# Mutating a nanobody against a LysR family transcriptional regulator

An aspartate, set on a helix next to leucines and alanines, placed a negative charge amid the largely nonpolar surface studied here. The target was a LysR family transcriptional regulator, possibly a single domain of it, from Gammaproteobacteria, and the binder was a nanobody. All structures were predicted, and every change in binding was estimated by a model rather than measured.

Target sequence: MNLTIRQFRAFLAVADLRSFTAASKYLCITQGAVSGLINEMESQMEVSLFDRTSRVVKLSPDGEKFLPAAMRVVEEFQRAENYARDLKEIKKSLVRVVGAPQPIDRKSV

Starting nanobody: EVQLVESGGGVVQPGGSLRLSCAASGSLSRARFMAWYRQAPGKQRELVALITGDGSTLSADSVKGRFTISRVNAKDTVYLQMNSLRPEDTALYYCYMFNYKDGRFNFYWGQGTLVTVSS

Backbone model:
């Protein structure tokens, strides 16, 4: 199984907006791309995440159970991205303070 | 800056009831998912109940039939009615809200309100 962050984002957007078209607008990709991401996700999991038997898209029972996990994945991924940006800014700030030595040789051997 | 403010926690006897509430301050622009999580001492934070923008709900098995989540969309406010409280429901309860804004997912957590169920 090889689920991707793009699939998780597509799942959350469709689950909340109850529309593949609305989700595609929020994600800035085509409706067909959203549908493809969801179909591939469902295929790999071997479950249906959405009930498509009515005109209104809604979560299936398995989709409802999966929703909290998907929310955690996307939130933690975003936290990791924020941390990566903070590391970049720390490196920039350290470079700008060049010449401020910080000897931490408490055990020089 | 958006802040979530919980209220309604307290000390209650087993079998009692409490109603938690949580409101967003600032501009959330229609939170999509709203939820309550809880964390007991020494345990991982767990989902208690979640409600979608259209009112569909999901609850942990341990609280089904006892807790009811609800929301007021116009005020970005979520409630948790807790009935038939048990000692194992003692925890710090966190409000959670989620929206899409500017092509990004935004996740908001409150600081928590303490619920203590003691005999």
């Amino acid at each position: 199984m090889n689920l991707t962050i793009r699939q998780f984002r597509a799942f959350l957007a469709v689950a909340d907006l109850r529309s593949f078209t609305a989700a595609s607008k929020y994600l800035c990709i085509t409706q067909g791309a959203v549908s493809g991401l969801i179909n591939e996700m469902e295929s790999q999991m071997e479950v249906s995440l959405f009930d498509r038997t009515s005109r209104v898209v809604k979560l299936s029972p398995d989709g409802e159970k999966f929703l909290p996990a998907a929310m955690r994945v996307v939130e933690e991924f975003q936290r990791a991205e924020n941390y990566a940006r903070d590391l970049k800014e720390i490196k920039k700030s350290l470079v700008r303070v060049v010449g401020a030595p910080q000897p931490i040789d408490r055990k020089s051997v | 800056e958006v802040q979530l403010v919980e209220s309604g926690g307290g000390v209650v006897q087993p079998g009692g009831s409490l109603r938690l509430s949580c409101a967003a301050s600032g501009s959330l622009s229609r939170a999509r998912f709203m939820a309550w999580y809880r964390q007991a001492p020494g345990k991982q934070r767990e989902l208690v109940a979640l409600i979608t923008g259209d009112g569909s709900t999901l609850s942990a098995d341990s609280v089904k039939g006892r807790f009811t989540i609800s929301r007021v969309n116009a005020k970005d406010t979520v409630y948790l009615q807790m009935n038939s409280l048990r000692p194992e429901d003692t925890a710090l309860y966190y409000c959670y809200m989620f929206n899409y804004k500017d092509g990004r997912f935004n996740f908001y957590w409150g600081q928590g309100t303490l619920v203590t169920v003691s005999s």

Residues were numbered sequentially along each chain, not by an antibody convention. Initially the nanobody's CDR1 lay against the target's Asp16, CDR2 reached Leu67 and Pro68, and CDR3 spanned the surface from Tyr26 to Glu75. Each mutant was compared with the baseline, the best design up to that point.

## Y100I

Y100I, in CDR3, gave a large predicted gain and became the baseline. Isoleucine gave up the tyrosine's hydrogen bonds to the target's backbone at Leu12 and Ala13, but still packed on Ala13, Asp16, Leu17 and Tyr26. Its backbone bonded to Asp16, and the binder's Ser56 reached the target's Glu64. A compact nonpolar side chain may have let the surfaces settle together better.

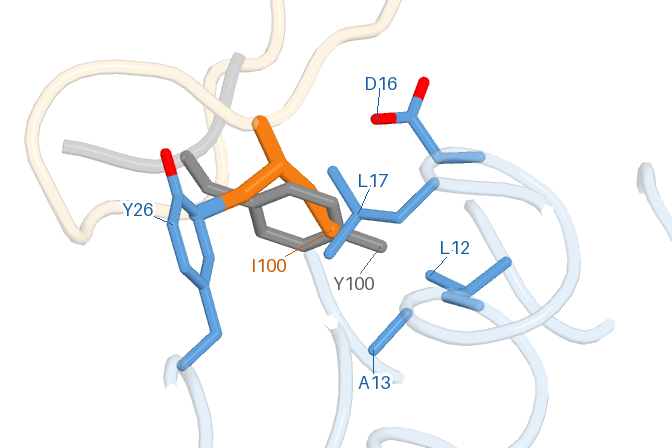
Y100I beside the target's Leu12, Ala13, Asp16, Leu17 and Tyr26, with the old side chain gray, the new one orange and target residues blue. The close-ups each come from a single predicted structure, whose polar contacts are dashed; a bond that most other predictions lack is treated as absent in the text.

## F107Y

The CDR3 mutant F107Y scored far below the baseline. Tyrosine stayed on the target's Val74 and Glu75 but left Met71, and the binder's Phe105 lost its backbone hydrogen bond to Gln78. The added hydroxyl was probably hard to accommodate on this mostly nonpolar patch.

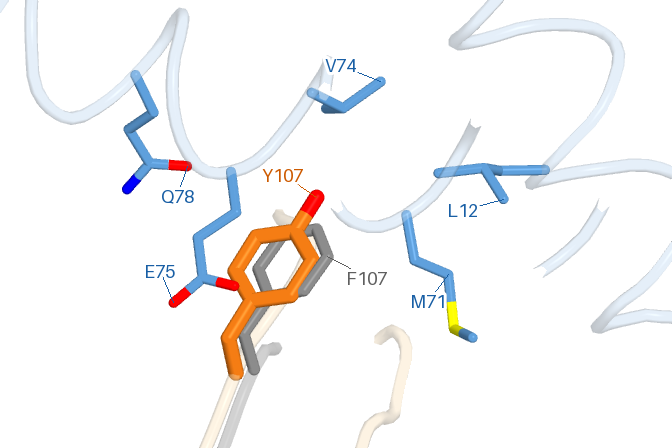
F107Y with the target's Met71, Val74, Glu75 and Gln78.

## F33I

In CDR1, F33I brought a predicted gain and was carried forward. Isoleucine kept the ring's packing on the target's Asp16, Leu67 and Met71, though not Ala15, while the binder's Phe107 gained Leu12. Less bulk may have allowed a closer fit nearby.

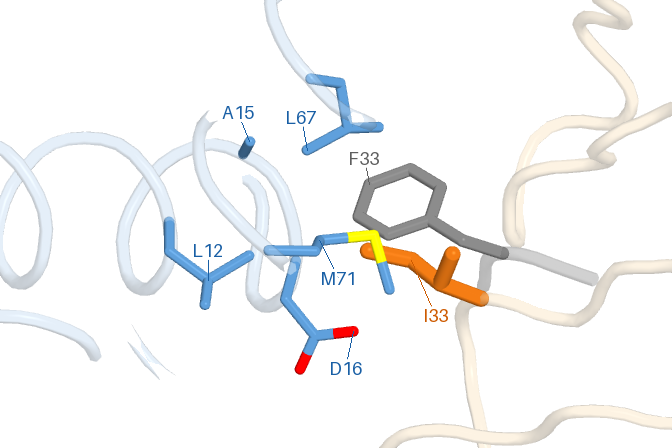
F33I with the target's Ala15, Asp16, Leu67 and Met71.

## F105V

F105V, in CDR3, scored above the baseline and joined Y100I and F33I. Valine released the target's Ala13 but preserved packing on Arg9, Leu12 and Val74 and the backbone bond to Gln78, suggesting that the ring was dispensable. The binder's Arg30 also formed a salt bridge and a hydrogen bond with Asp16.

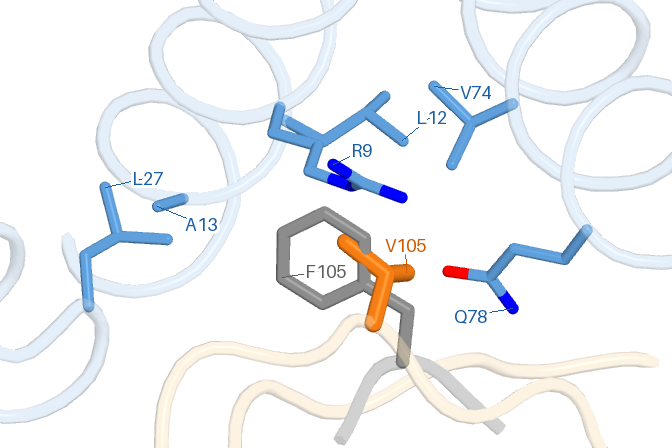
F105V with the target's Arg9, Leu12, Ala13, Val74 and Gln78.

## V105L

Lengthening that side chain with V105L caused a large predicted loss. Leucine lay against the target's Arg9 and Tyr26, abandoning Leu12, Val74 and Gln78, and the binder's Arg30 left Asp16. Shape apparently mattered as well as hydrophobicity.

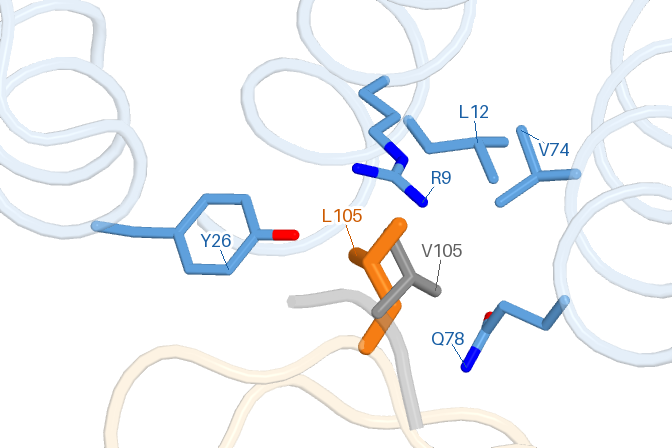
V105L with the target's Arg9, Leu12, Tyr26, Val74 and Gln78.

## Y96R

Y96R, at the base of CDR3, scored level with the baseline and was not kept. Arginine still packed on the target's Met71 and added a salt bridge to Glu75. That benefit may have been offset as the binder's Leu50 and Trp109 lost packing and its Arg104 approached the target's similarly charged Arg9.

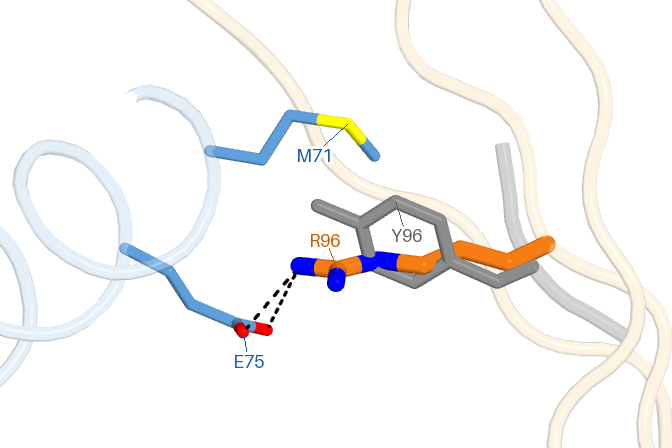
Y96R with the target's Met71 and Glu75.

## A31M

The CDR1 mutation A31M made no appreciable predicted difference and was set aside. Alanine and methionine alike only grazed the target's Arg18, leaving the longer side chain little to bury.

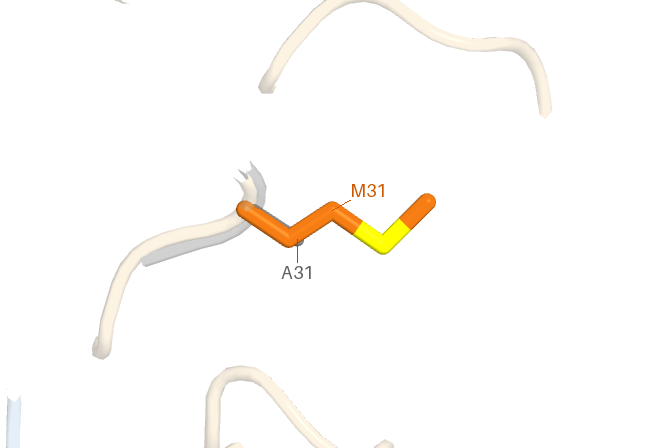
A31M, with no target residue near enough to be drawn.

## V105S

With V105S, the design scored far below the baseline. Serine retained the backbone bond to the target's Gln78 but none of valine's packing, and the binder's Arg30 left Asp16. A small polar group probably covered Leu12 and Val74 poorly.

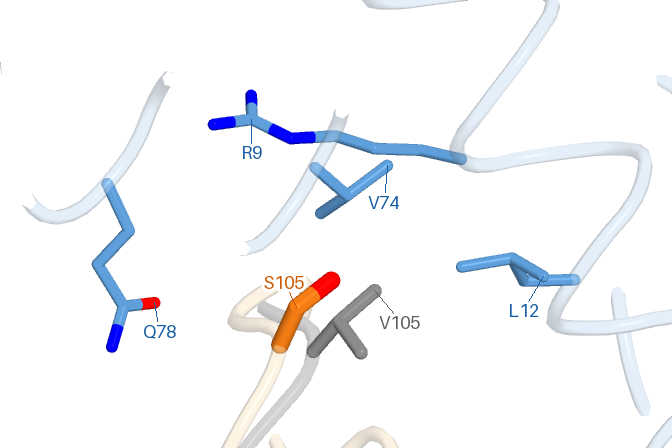
V105S with the target's Arg9, Leu12, Val74 and Gln78.

## R32N

R32N, in CDR1, produced a large predicted loss. Asparagine packed on and hydrogen-bonded to the target's Asp16, but the arginine's salt bridge vanished, as did that of the binder's Arg30. Neutral hydrogen bonds seemed a poor substitute for charge pairing.

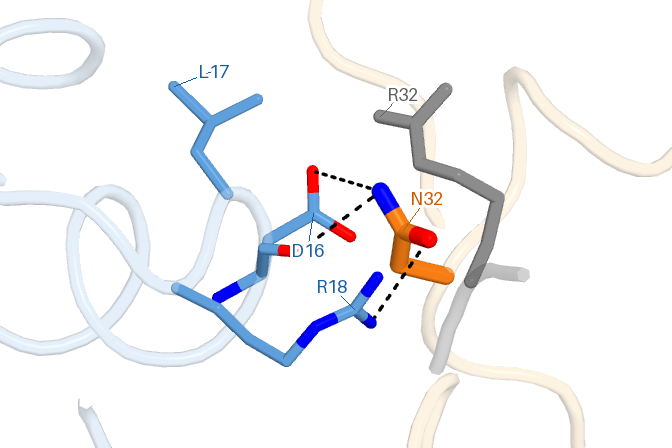
R32N with the target's Asp16, Leu17 and Arg18.

## R104T

The CDR3 mutant R104T scored about the same as the baseline, which was retained. Arginine had only brushed the target's Gln78, and threonine found no stable partner. The binder's Val105 lost packing on Leu12 at no evident cost.

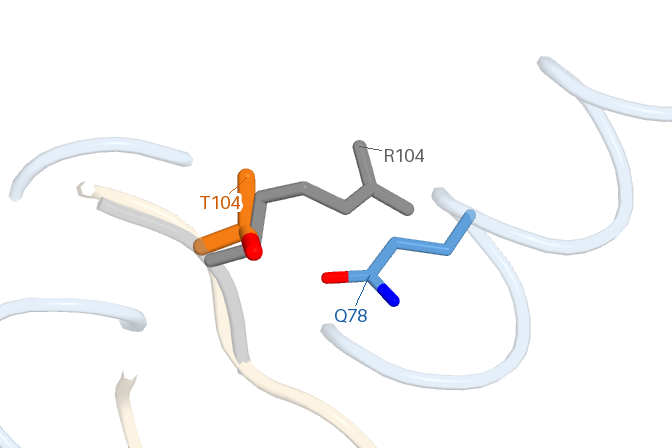
R104T with the target's Gln78.

## Y96L

Y96L yielded neither a predicted gain nor a loss and was not adopted. Leucine packed on the target's Met71 as tyrosine and arginine had, suggesting that several sizeable side chains could serve there.

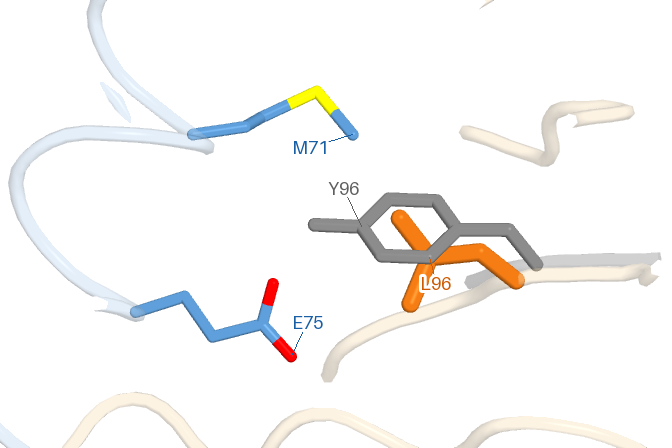
Y96L with the target's Met71 and Glu75.

## R32F

The R32F mutant fell far below the baseline. Phenylalanine packed on the target's Asp16, Leu17 and Tyr26 but could form no salt bridge, and the binder's Arg30 lost its packing and hydrogen bond to Asp16. Together with R32N, this pointed to a need for positive charge at position 32.

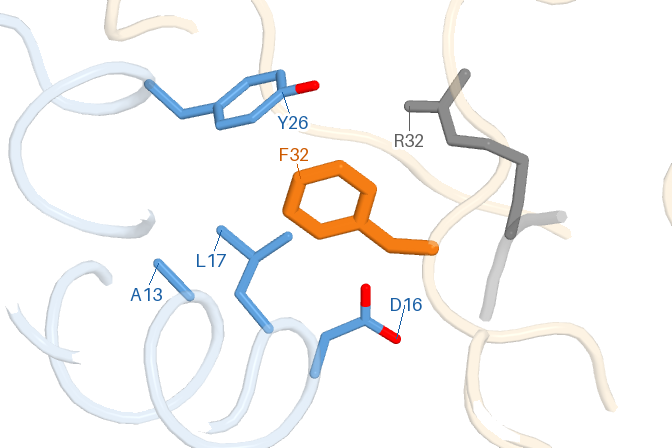
R32F with the target's Asp16, Leu17 and Tyr26, the old binder laid onto the new pose.

## V105N

A large predicted loss followed V105N. Asparagine hydrogen-bonded to the target's Tyr26, giving up valine's packing and the Gln78 bond, while the binder's Arg30 left Asp16. As with serine, polar contacts apparently could not replace nonpolar burial.

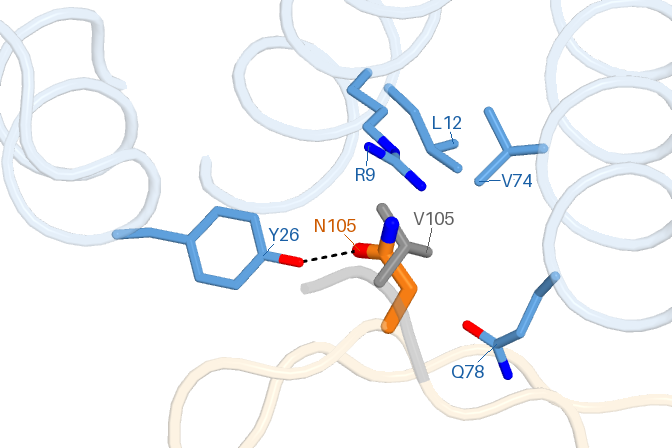
V105N with the target's Arg9, Leu12, Tyr26, Val74 and Gln78.

## V105M

V105M scored on a par with the baseline, so valine stayed. Methionine traded the target's Val74 for Ala13 and Tyr26 while holding Arg9, Leu12 and the Gln78 bond, perhaps flexing where branched leucine could not. The binder's Arg30 left Asp16 here too, so its departure alone was unlikely to explain the losses with leucine, serine and asparagine.

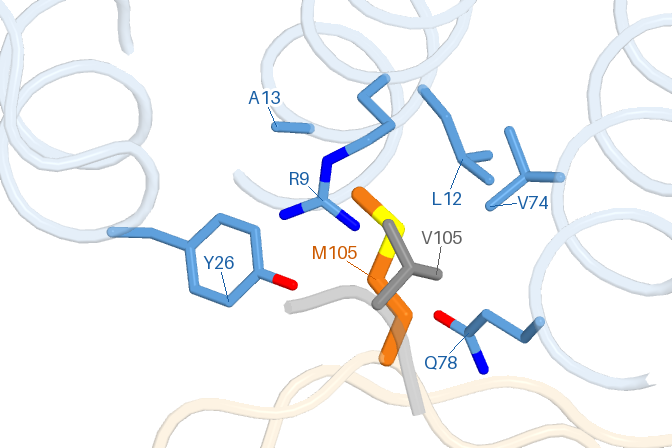
V105M with the target's Arg9, Leu12, Ala13, Tyr26, Val74 and Gln78.

## S56N

In CDR2, S56N left predicted binding essentially unchanged and was not kept. Asparagine preserved serine's hydrogen bond to the target's Glu64 and added packing there, but either donor seemed adequate.

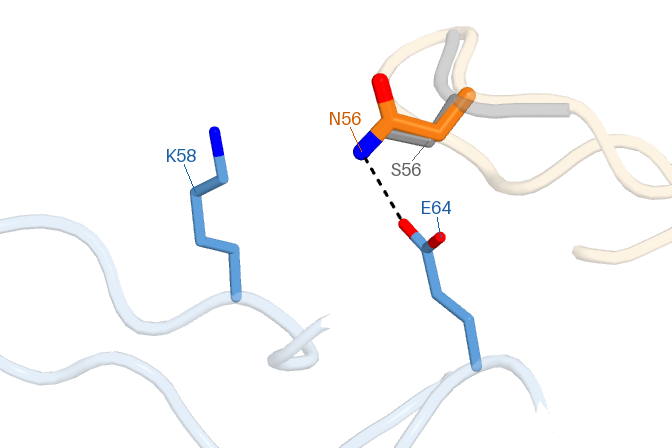
S56N with the target's Lys58 and Glu64.

## I33A

I33A led to a predicted loss. Isoleucine in this baseline packed on the target's Ala15, Asp16 and Leu67, whereas alanine scarcely reached Leu67, and the binder's Leu50, Leu58 and Ile100 also lost some packing. Phenylalanine had perhaps been too bulky here, but alanine probably left a gap.

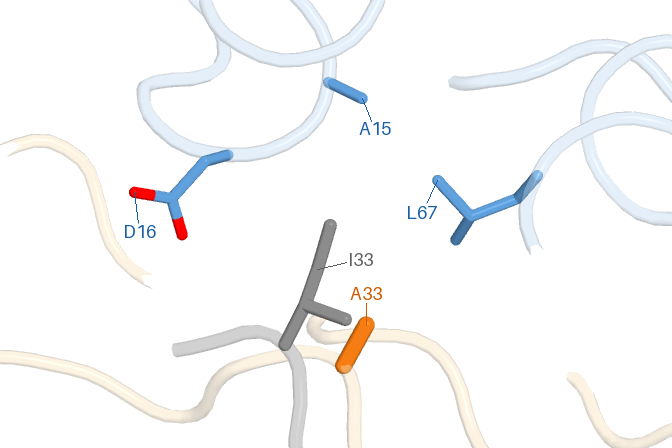
I33A with the target's Ala15, Asp16 and Leu67.

## L58G

The CDR2 mutant L58G scored much like the baseline and did not replace it. Glycine lost leucine's packing on the target's Pro68, implying that this contact contributed little.

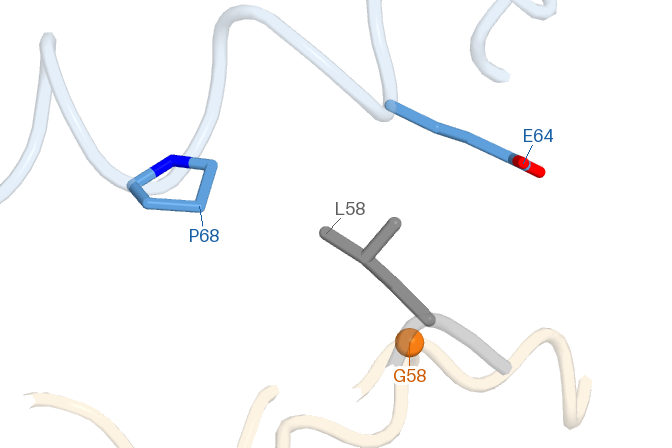
L58G with the target's Glu64 and Pro68.

## The resulting design

The best design combined Y100I, F33I and F105V. It scored far above the starting nanobody, and its interface was predicted with confidence.

Final nanobody: EVQLVESGGGVVQPGGSLRLSCAASGSLSRARIMAWYRQAPGKQRELVALITGDGSTLSADSVKGRFTISRVNAKDTVYLQMNSLRPEDTALYYCYMFNIKDGRVNFYWGQGTLVTVSS

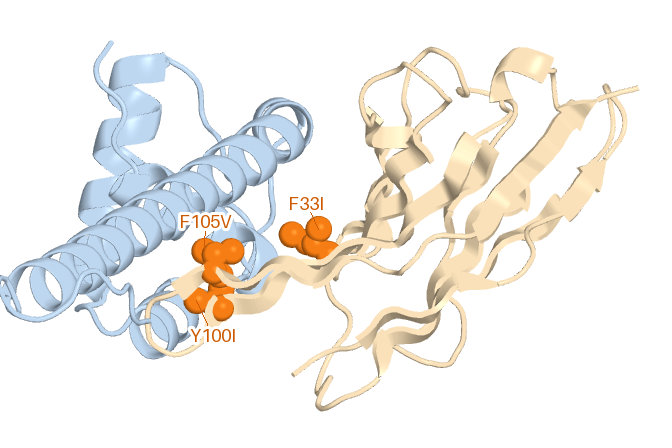
The final complex, with the target pale blue, the binder pale orange and the side chains that differ from the start as orange spheres.

## What the target wants from a binder

The predictions favored a close nonpolar fit accompanied by positive charge at the target's Asp16, supplied by the binder's Arg32 and joined by Arg30. Isoleucine suited both position 33, against Ala15 and Leu67, and position 100, against Ala13, Tyr26 and Leu27. Position 105 favored valine, or equally methionine, packing near Arg9 and Leu12 with its backbone bonded to Gln78. Phenylalanine suited position 107, over Met71, Val74 and Glu75.

Positions 31, 56, 58, 96 and 104 tolerated the mutations tried, without predicted gain. The predictions argued against a neutral residue at 32, alanine at 33, leucine or small polar residues at 105, and tyrosine at 107. Added hydrogen bonds or salt bridges did not by themselves improve predicted binding, whereas each gain came from replacing an aromatic ring with a compact, branched aliphatic side chain.